Client: The target is a phage tail terminator-like protein from Chromobacterium.

Target sequence: MAIRRALESRLLAWADARELPVAWEAVAFTPPAGAYLKVFLMPAEPVNMDLDSGIREYGLFQVSICTPSGVGPQQAESLADELRDVFAVDEVIGPVRISKTPYRSPGLPSDTHFIVPVTIRYSTI

Starting minibinder: HHHEELKEQAQELIEEFLQIIRERRNGEPEQDAEEFLQKFIPLLEEVPDDSELAQLLLQGIDILFMVIQFGQYESAEKQIEEILEELEREH

The predicted pose of the binder on its target:
Amino acid sequence: MAIRRALESRLLAWADARELPVAWEAVAFTPPAGAYLKVFLMPAEPVNMDLDSGIREYGLFQVSICTPSGVGPQQAESLADELRDVFAVDEVIGPVRISKTPYRSPGLPSDTHFIVPVTIRYSTI
Amino acid sequence: HHHEELKEQAQELIEEFLQIIRERRNGEPEQDAEEFLQKFIPLLEEVPDDSELAQLLLQGIDILFMVIQFGQYESAEKQIEEILEELEREH
Repeated sequence: MAIRRALESRLLAWADARELPVAWEAVAFTPPAGAYLKVFLMPAEPVNMDLDSGIREYGLFQVSICTPSGVGPQQAESLADELRDVFAVDEVIGPVRISKTPYRSPGLPSDTHFIVPVTIRYSTI
Repeated sequence: HHHEELKEQAQELIEEFLQIIRERRNGEPEQDAEEFLQKFIPLLEEVPDDSELAQLLLQGIDILFMVIQFGQYESAEKQIEEILEELEREH
């Protein structure tokens, strides 16, 4: 709960500044013709560190950058580079730290959008 | 070597995923895809960040998300087959 809220709130601040619609997980969304983001959070099974440290929670927060197909990859790649700064490694976001540099995957074509997944790995402090 | 054990585990997971994708054409929901993703995440944590294996695991995770979020089973099947071909070339 707190992890999802922290990560999504950080993303929302960045997306709103760029007027990018966000398809939040489990929320009805109609993809626009223009660029948008799609998010998915996958928590891994928790790991106990020790009695004093509590439980280590970690996982993946994926942000897929979807830009109109047929115009080349540059908008999606530029947004992906910005996301790497928003979720830079070692950044503290609420209860978590970004544990690795976000991974930008090769772009994936679709009928309407070119999709660039960005995988953000996190771990509790 | 621990690295070669991780590579074999990754290959087995990716082959299992291909079977899941092929079976999901028959209308099963994403439950197995999310459960399957749970197997990838711990493995990714054990692999060196800049390794070719880490990149292949991340590509597999992207394909899982593509199935879960976009329902693109044919594209996913094609891409997972390319990953398996790349893993085989390293042997």

Consultant: All structures and binding effects here are computed rather than measured.

Client: For the first trial, is there any binding penalty from Q59D?

Consultant: None is predicted, and no bonus either. On binder helix 3, Q59 only grazes the target's Y103. The aspartate hydrogen-bonds to it without a clear benefit, so the starting design remains the reference, the one to beat.

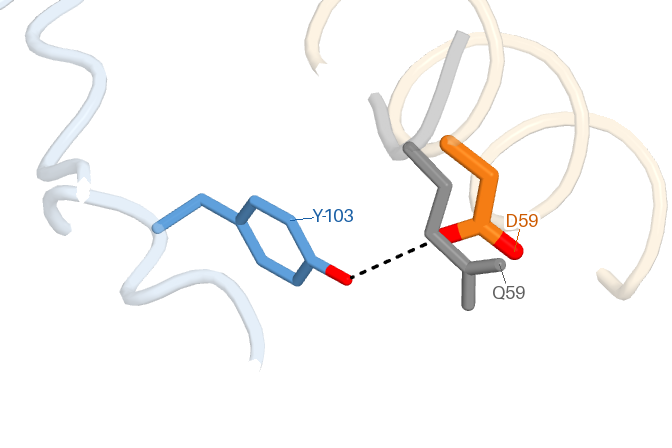
Q59D beside target Y103, with the old side chain gray, the new one orange and target residues blue. Throughout, dashed lines are the polar contacts of just the one model drawn; the text follows the consensus of the predictions, so the two can differ.

Client: Is L37W a gain-of-affinity substitution?

Consultant: Yes, predicted affinity improves. The leucine, on helix 2, rests against target M42. Tryptophan also reaches F40 and P43 and hydrogen-bonds to the P43 backbone. A broad ring with a hydrogen-bond donor seems to suit this nonpolar stretch of strand. The variant becomes the reference.

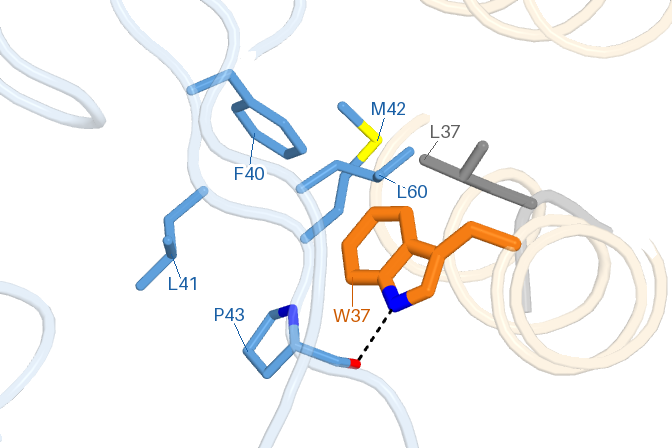
L37W among target F40, M42 and P43.

Client: Would Q59D+D62A bind weaker than the reference, or stronger?

Consultant: Stronger, the predictions say. Binder Q59 now hydrogen-bonds to target Y103, and D59 keeps that bond, leans on the ring and bonds to S105 too. A62 gives up the old aspartate's bonds to target Q62, S105 and T119 but still touches P117. Removing a charge from the interface may repay those losses, although D62A is not tested alone. Both substitutions join the reference.

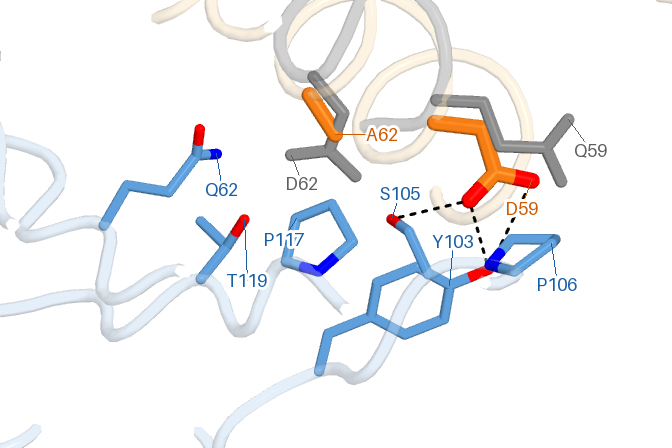
Q59D+D62A with target Q62, Y103, S105, P117 and T119.

Client: Does S75V give better affinity than the reference has?

Consultant: No, modelled affinity is about equal. Serine and valine alike only brush target L108 from helix 4, so the extra nonpolar surface probably has little to cover. S75 stays.

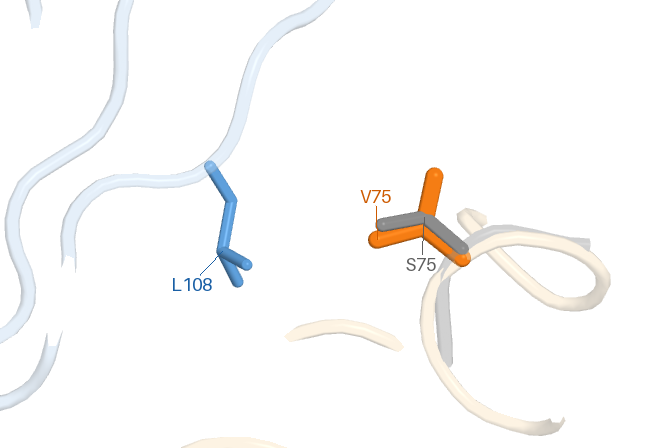
S75V near target L108.

Client: Briefly: I41H+E45D+L58Y and binding?

Consultant: It severely impairs predicted binding. On helix 2, binder I41 lies across target M42, A44, Y58, G59 and L60, and the more polar histidine retains only A44 and Y58. Shortening binder E45 preserves its salt bridge to target R121 but loses the one to R56 and the contact with Y58. On helix 3, the tyrosine keeps the leucine's partners, target Y103 and T119, and extends to R121. The blame cannot be divided, and none is kept.

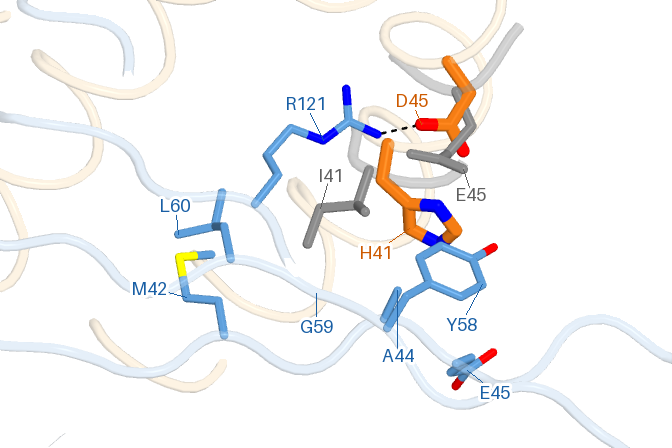
I41H+E45D with target M42, A44, Y58, L60 and R121.

Client: Does F70M improve binding?

Consultant: No, it is computed to be roughly neutral. At the end of helix 3, F70 sits against target K38, S64, C66 and I115. Methionine reaches all but S64, suggesting that a flexible nonpolar chain can stand in for the ring. The reference keeps F70.

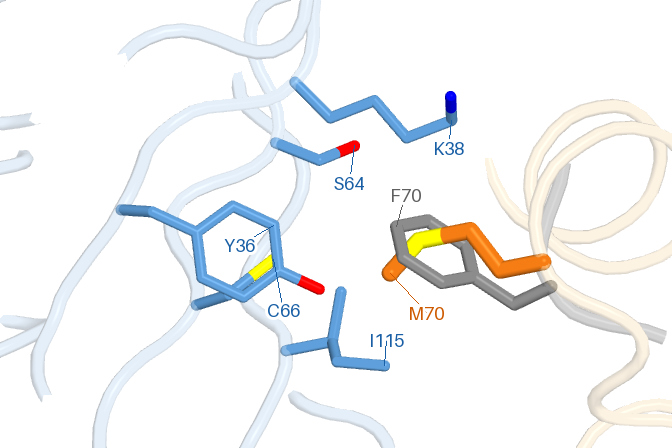
F70M against target K38, S64, C66 and I115.

Client: Any binding penalty from S75N?

Consultant: No predicted penalty, and no bonus. Asparagine skims target P109 as well as the L108 that serine brushes. As with valine, the position seems too peripheral to matter much, and S75 remains.

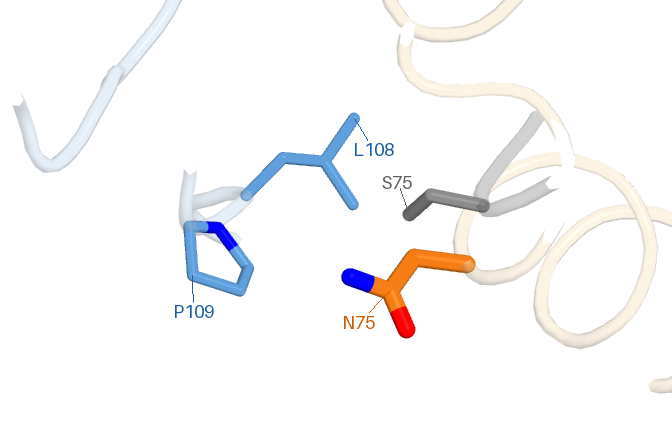
S75N near target L108 and P109.

Client: Is W37F+L58F a gain-of-affinity pair?

Consultant: No, it greatly reduces predicted affinity. F37 still covers target F40 and M42 but loses P43, and its ring has no donor for the backbone bond. F58 adds target R121 to the leucine's contacts, while neighbouring binder D59 loses its bond to target S105 and no longer leans on Y103. Either substitution could contribute, and both are dropped.

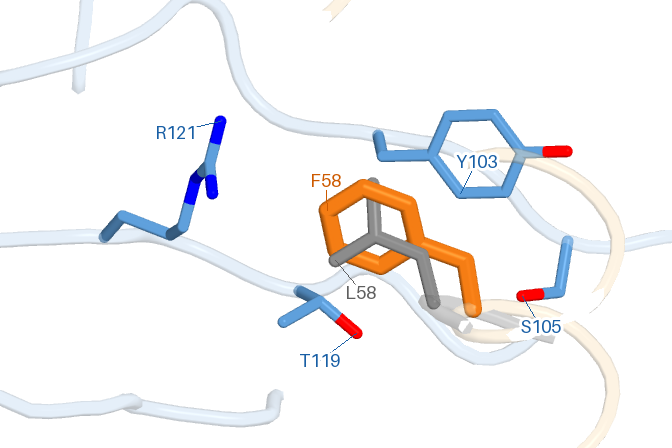
L58F with target Y103, S105, T119 and R121.

Client: Would W37I+F65K bind weaker than the reference, or stronger?

Consultant: Weaker, most likely, by the predictions. Of the tryptophan's target partners, isoleucine keeps only M42. On helix 3, lysine retains the contacts F65 makes with target F40 and Q62 and adds M42, but brings a charge to a largely nonpolar patch. Lost coverage or that charge could be responsible. The reference stands.

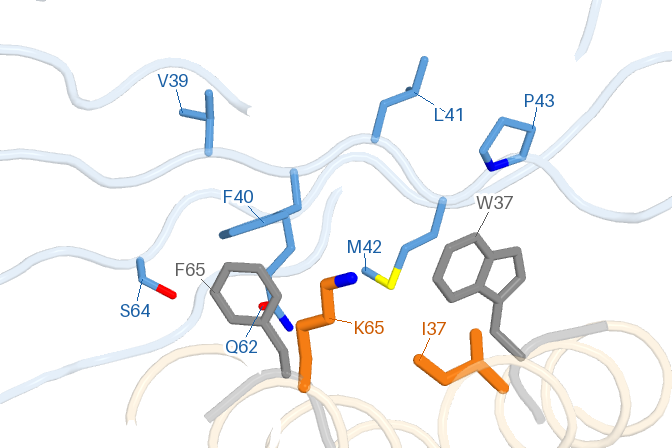
W37I+F65K with target F40, M42, P43 and Q62.

Client: Does D59N give better affinity than the reference has?

Consultant: No, about equal affinity is expected. Like aspartate, asparagine rests on target Y103 and hydrogen-bonds to Y103 and S105, so the negative charge appears dispensable. D59 is retained.

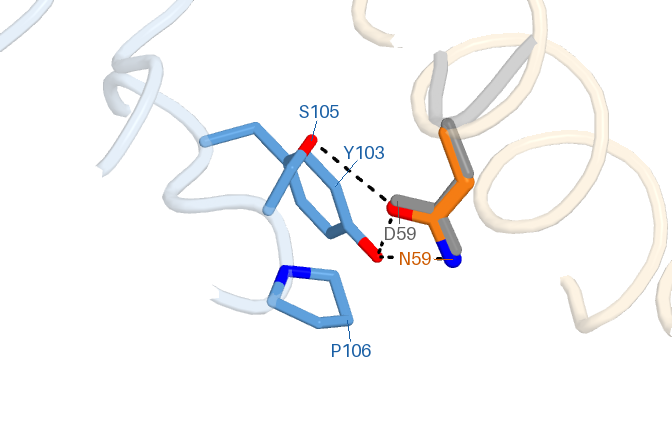
D59N beside target Y103 and S105.

Client: Briefly: L58F alone and binding?

Consultant: It impairs modelled binding. The ring keeps target Y103 and T119 and adds R121, so lost contacts do not explain this. It may simply fit less comfortably than leucine. The larger drop with W37F+L58F suggests that replacing the tryptophan carries its own cost. L58 stays.

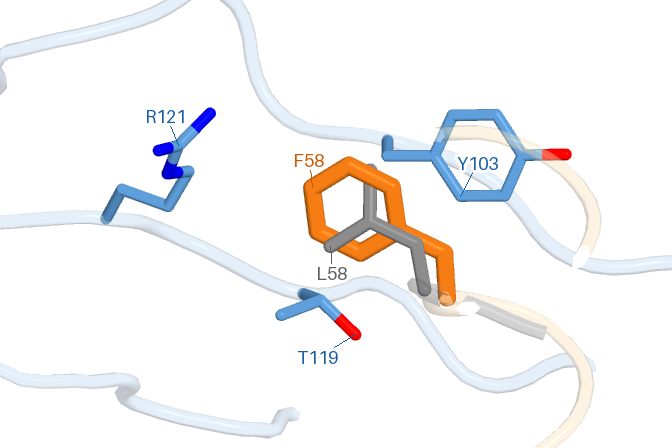
L58F between target Y103, T119 and R121.

Client: Does W37L+L64T+F65I improve binding?

Consultant: No, the prediction is roughly neutral. L37 touches target F40 and M42 but gives up P43 and its backbone bond. Binder position 64 has no lasting target contact either way. I65 keeps the phenylalanine's partners, target F40 and Q62, while binder Q69 gains a bond to the target's V39 backbone. Since tryptophan earlier outdid leucine, the other substitutions may be offsetting its loss. The reference is unchanged.

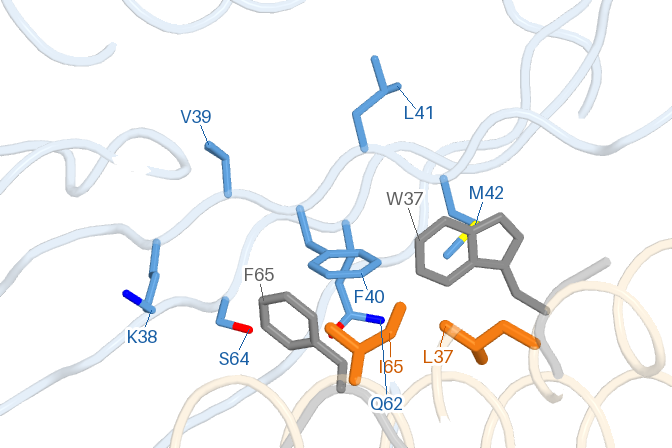
W37L+F65I with target V39, F40, M42 and Q62.

Client: Any binding penalty from E45M+L58E+F65H?

Consultant: Yes, a penalty is predicted. M45 still touches target Y58 and R121 but cannot form the glutamate's salt bridges to R56 and R121. E58 pairs with R121 instead, keeping Y103 and losing T119. H65 retains the old ring's contacts and adds hydrogen bonds to target Q62 and S64. The new polar contacts apparently fail to cover the losses, and the set is discarded.

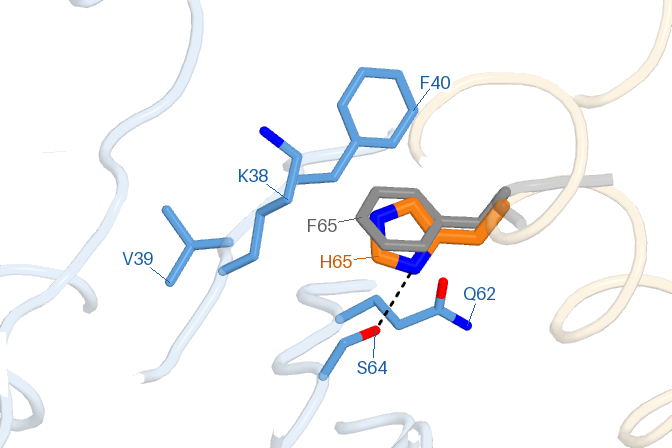
F65H with target F40, Q62 and S64.

Client: Is E12R+F65I+Q79R a gain-of-affinity combination?

Consultant: Yes, computed affinity improves. Position 12, on helix 1, makes no sustained target contact before or after. I65 adds target M42 to F40 and Q62, and binder Q69 again bonds to the V39 backbone, perhaps because the smaller neighbour leaves it room. On helix 4, R79 keeps the glutamine's contact with target L108 and donates a hydrogen bond to the G107 backbone. No substitution can take sole credit, and all enter the reference.

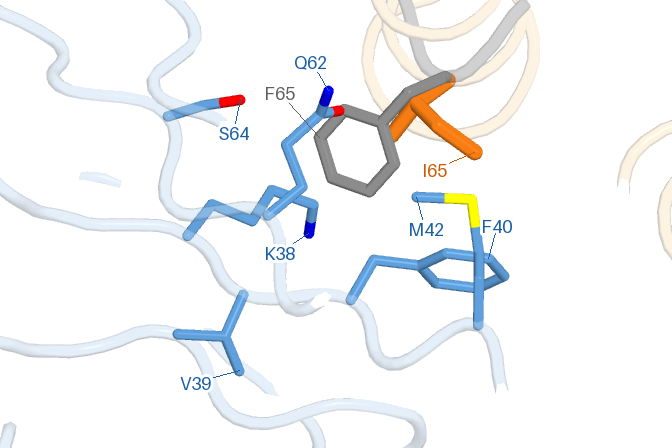
F65I with target V39, F40, M42 and Q62.

Client: Would E45K+L58N+Q69E bind weaker than the reference, or stronger?

Consultant: Much weaker, according to the predictions. K45 loses the salt bridges to target R56 and R121 and puts a positive charge near those arginines. N58 keeps target Y103 but loses T119. E69 gains a salt bridge to target K38 but forfeits the V39 backbone bond. The charge reversal is a plausible culprit, though it is not isolated. None is carried forward.

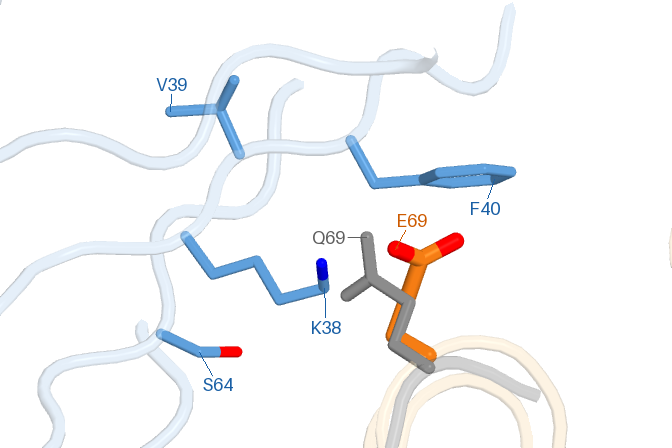
Q69E with target K38, V39 and F40.

Client: Does L44F+L58F+I61V give better affinity than the reference has?

Consultant: No, far poorer predicted affinity. On helix 2, F44 keeps the leucine's contact with target R121 and adds a backbone hydrogen bond to it. The smaller V61, on helix 3, still meets target M42 and L60. F58 again reaches R121, and binder D59 loses its hold on target Y103 and S105. L58F is unfavorable alone, and rings at both 44 and 58 may crowd R121. The reference stays as it is.

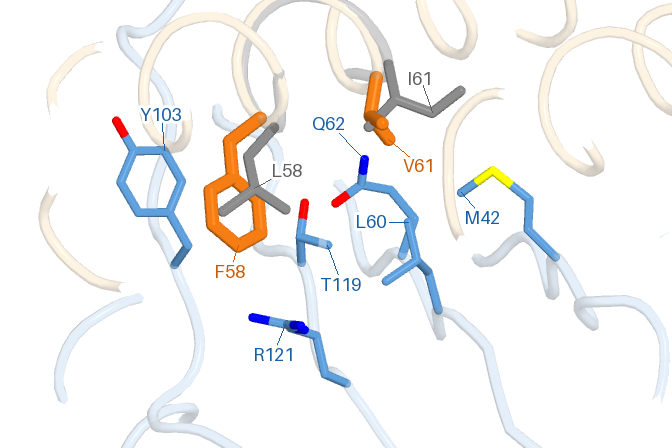
L58F+I61V with target M42, L60, Y103, T119 and R121.

Client: Which design is best overall?

Consultant: The one with E12R+L37W+Q59D+D62A+F65I+Q79R. It is predicted to bind far better than the start, and its modelled interface is confident.

Final sequence: HHHEELKEQAQRLIEEFLQIIRERRNGEPEQDAEEFWQKFIPLLEEVPDDSELAQLLLDGIAILIMVIQFGQYESAEKRIEEILEELEREH

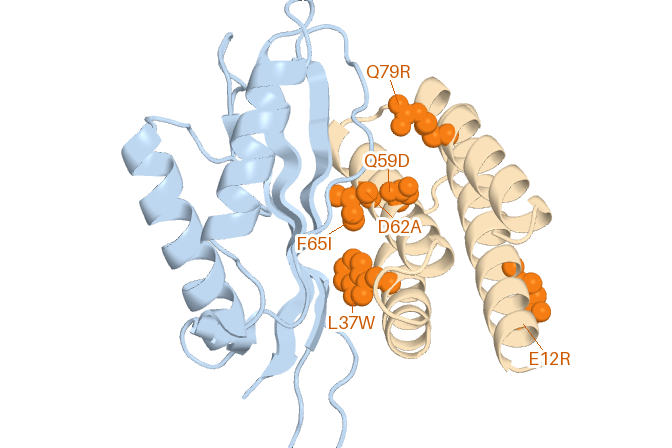
The final complex, with the target pale blue, the binder pale orange and side chains that differ from the start as orange spheres.

Client: What does this target want from a binder?

Consultant: The predictions favor nonpolar cover from helices 2 and 3 over the target's strands, especially F40, M42 and L60. Binder W37, I41, I61 and I65 supply it, and W37 has the clearest individual support. Binder F70 covers the patch around target C66 and I115, where methionine does about as well.

Around that core, they favor glutamate at binder 45, long enough to reach target R56 and R121, and aspartate or asparagine at 59 for target Y103 and S105. Binder W37, Q38, Q69 and R79 hydrogen-bond to the target's backbone. A small A62 against target P117 also fits, though it, I65 and R79 show gains only alongside other substitutions. Binder 75 appears indifferent among the residues tried.

Leucine is favored at binder 58. Phenylalanine there lowers predicted affinity by itself, and every combination replacing that leucine fares worse. On evidence from combinations only, the predictions also discourage replacing E45, putting histidine at 41, and putting lysine or histidine at 65.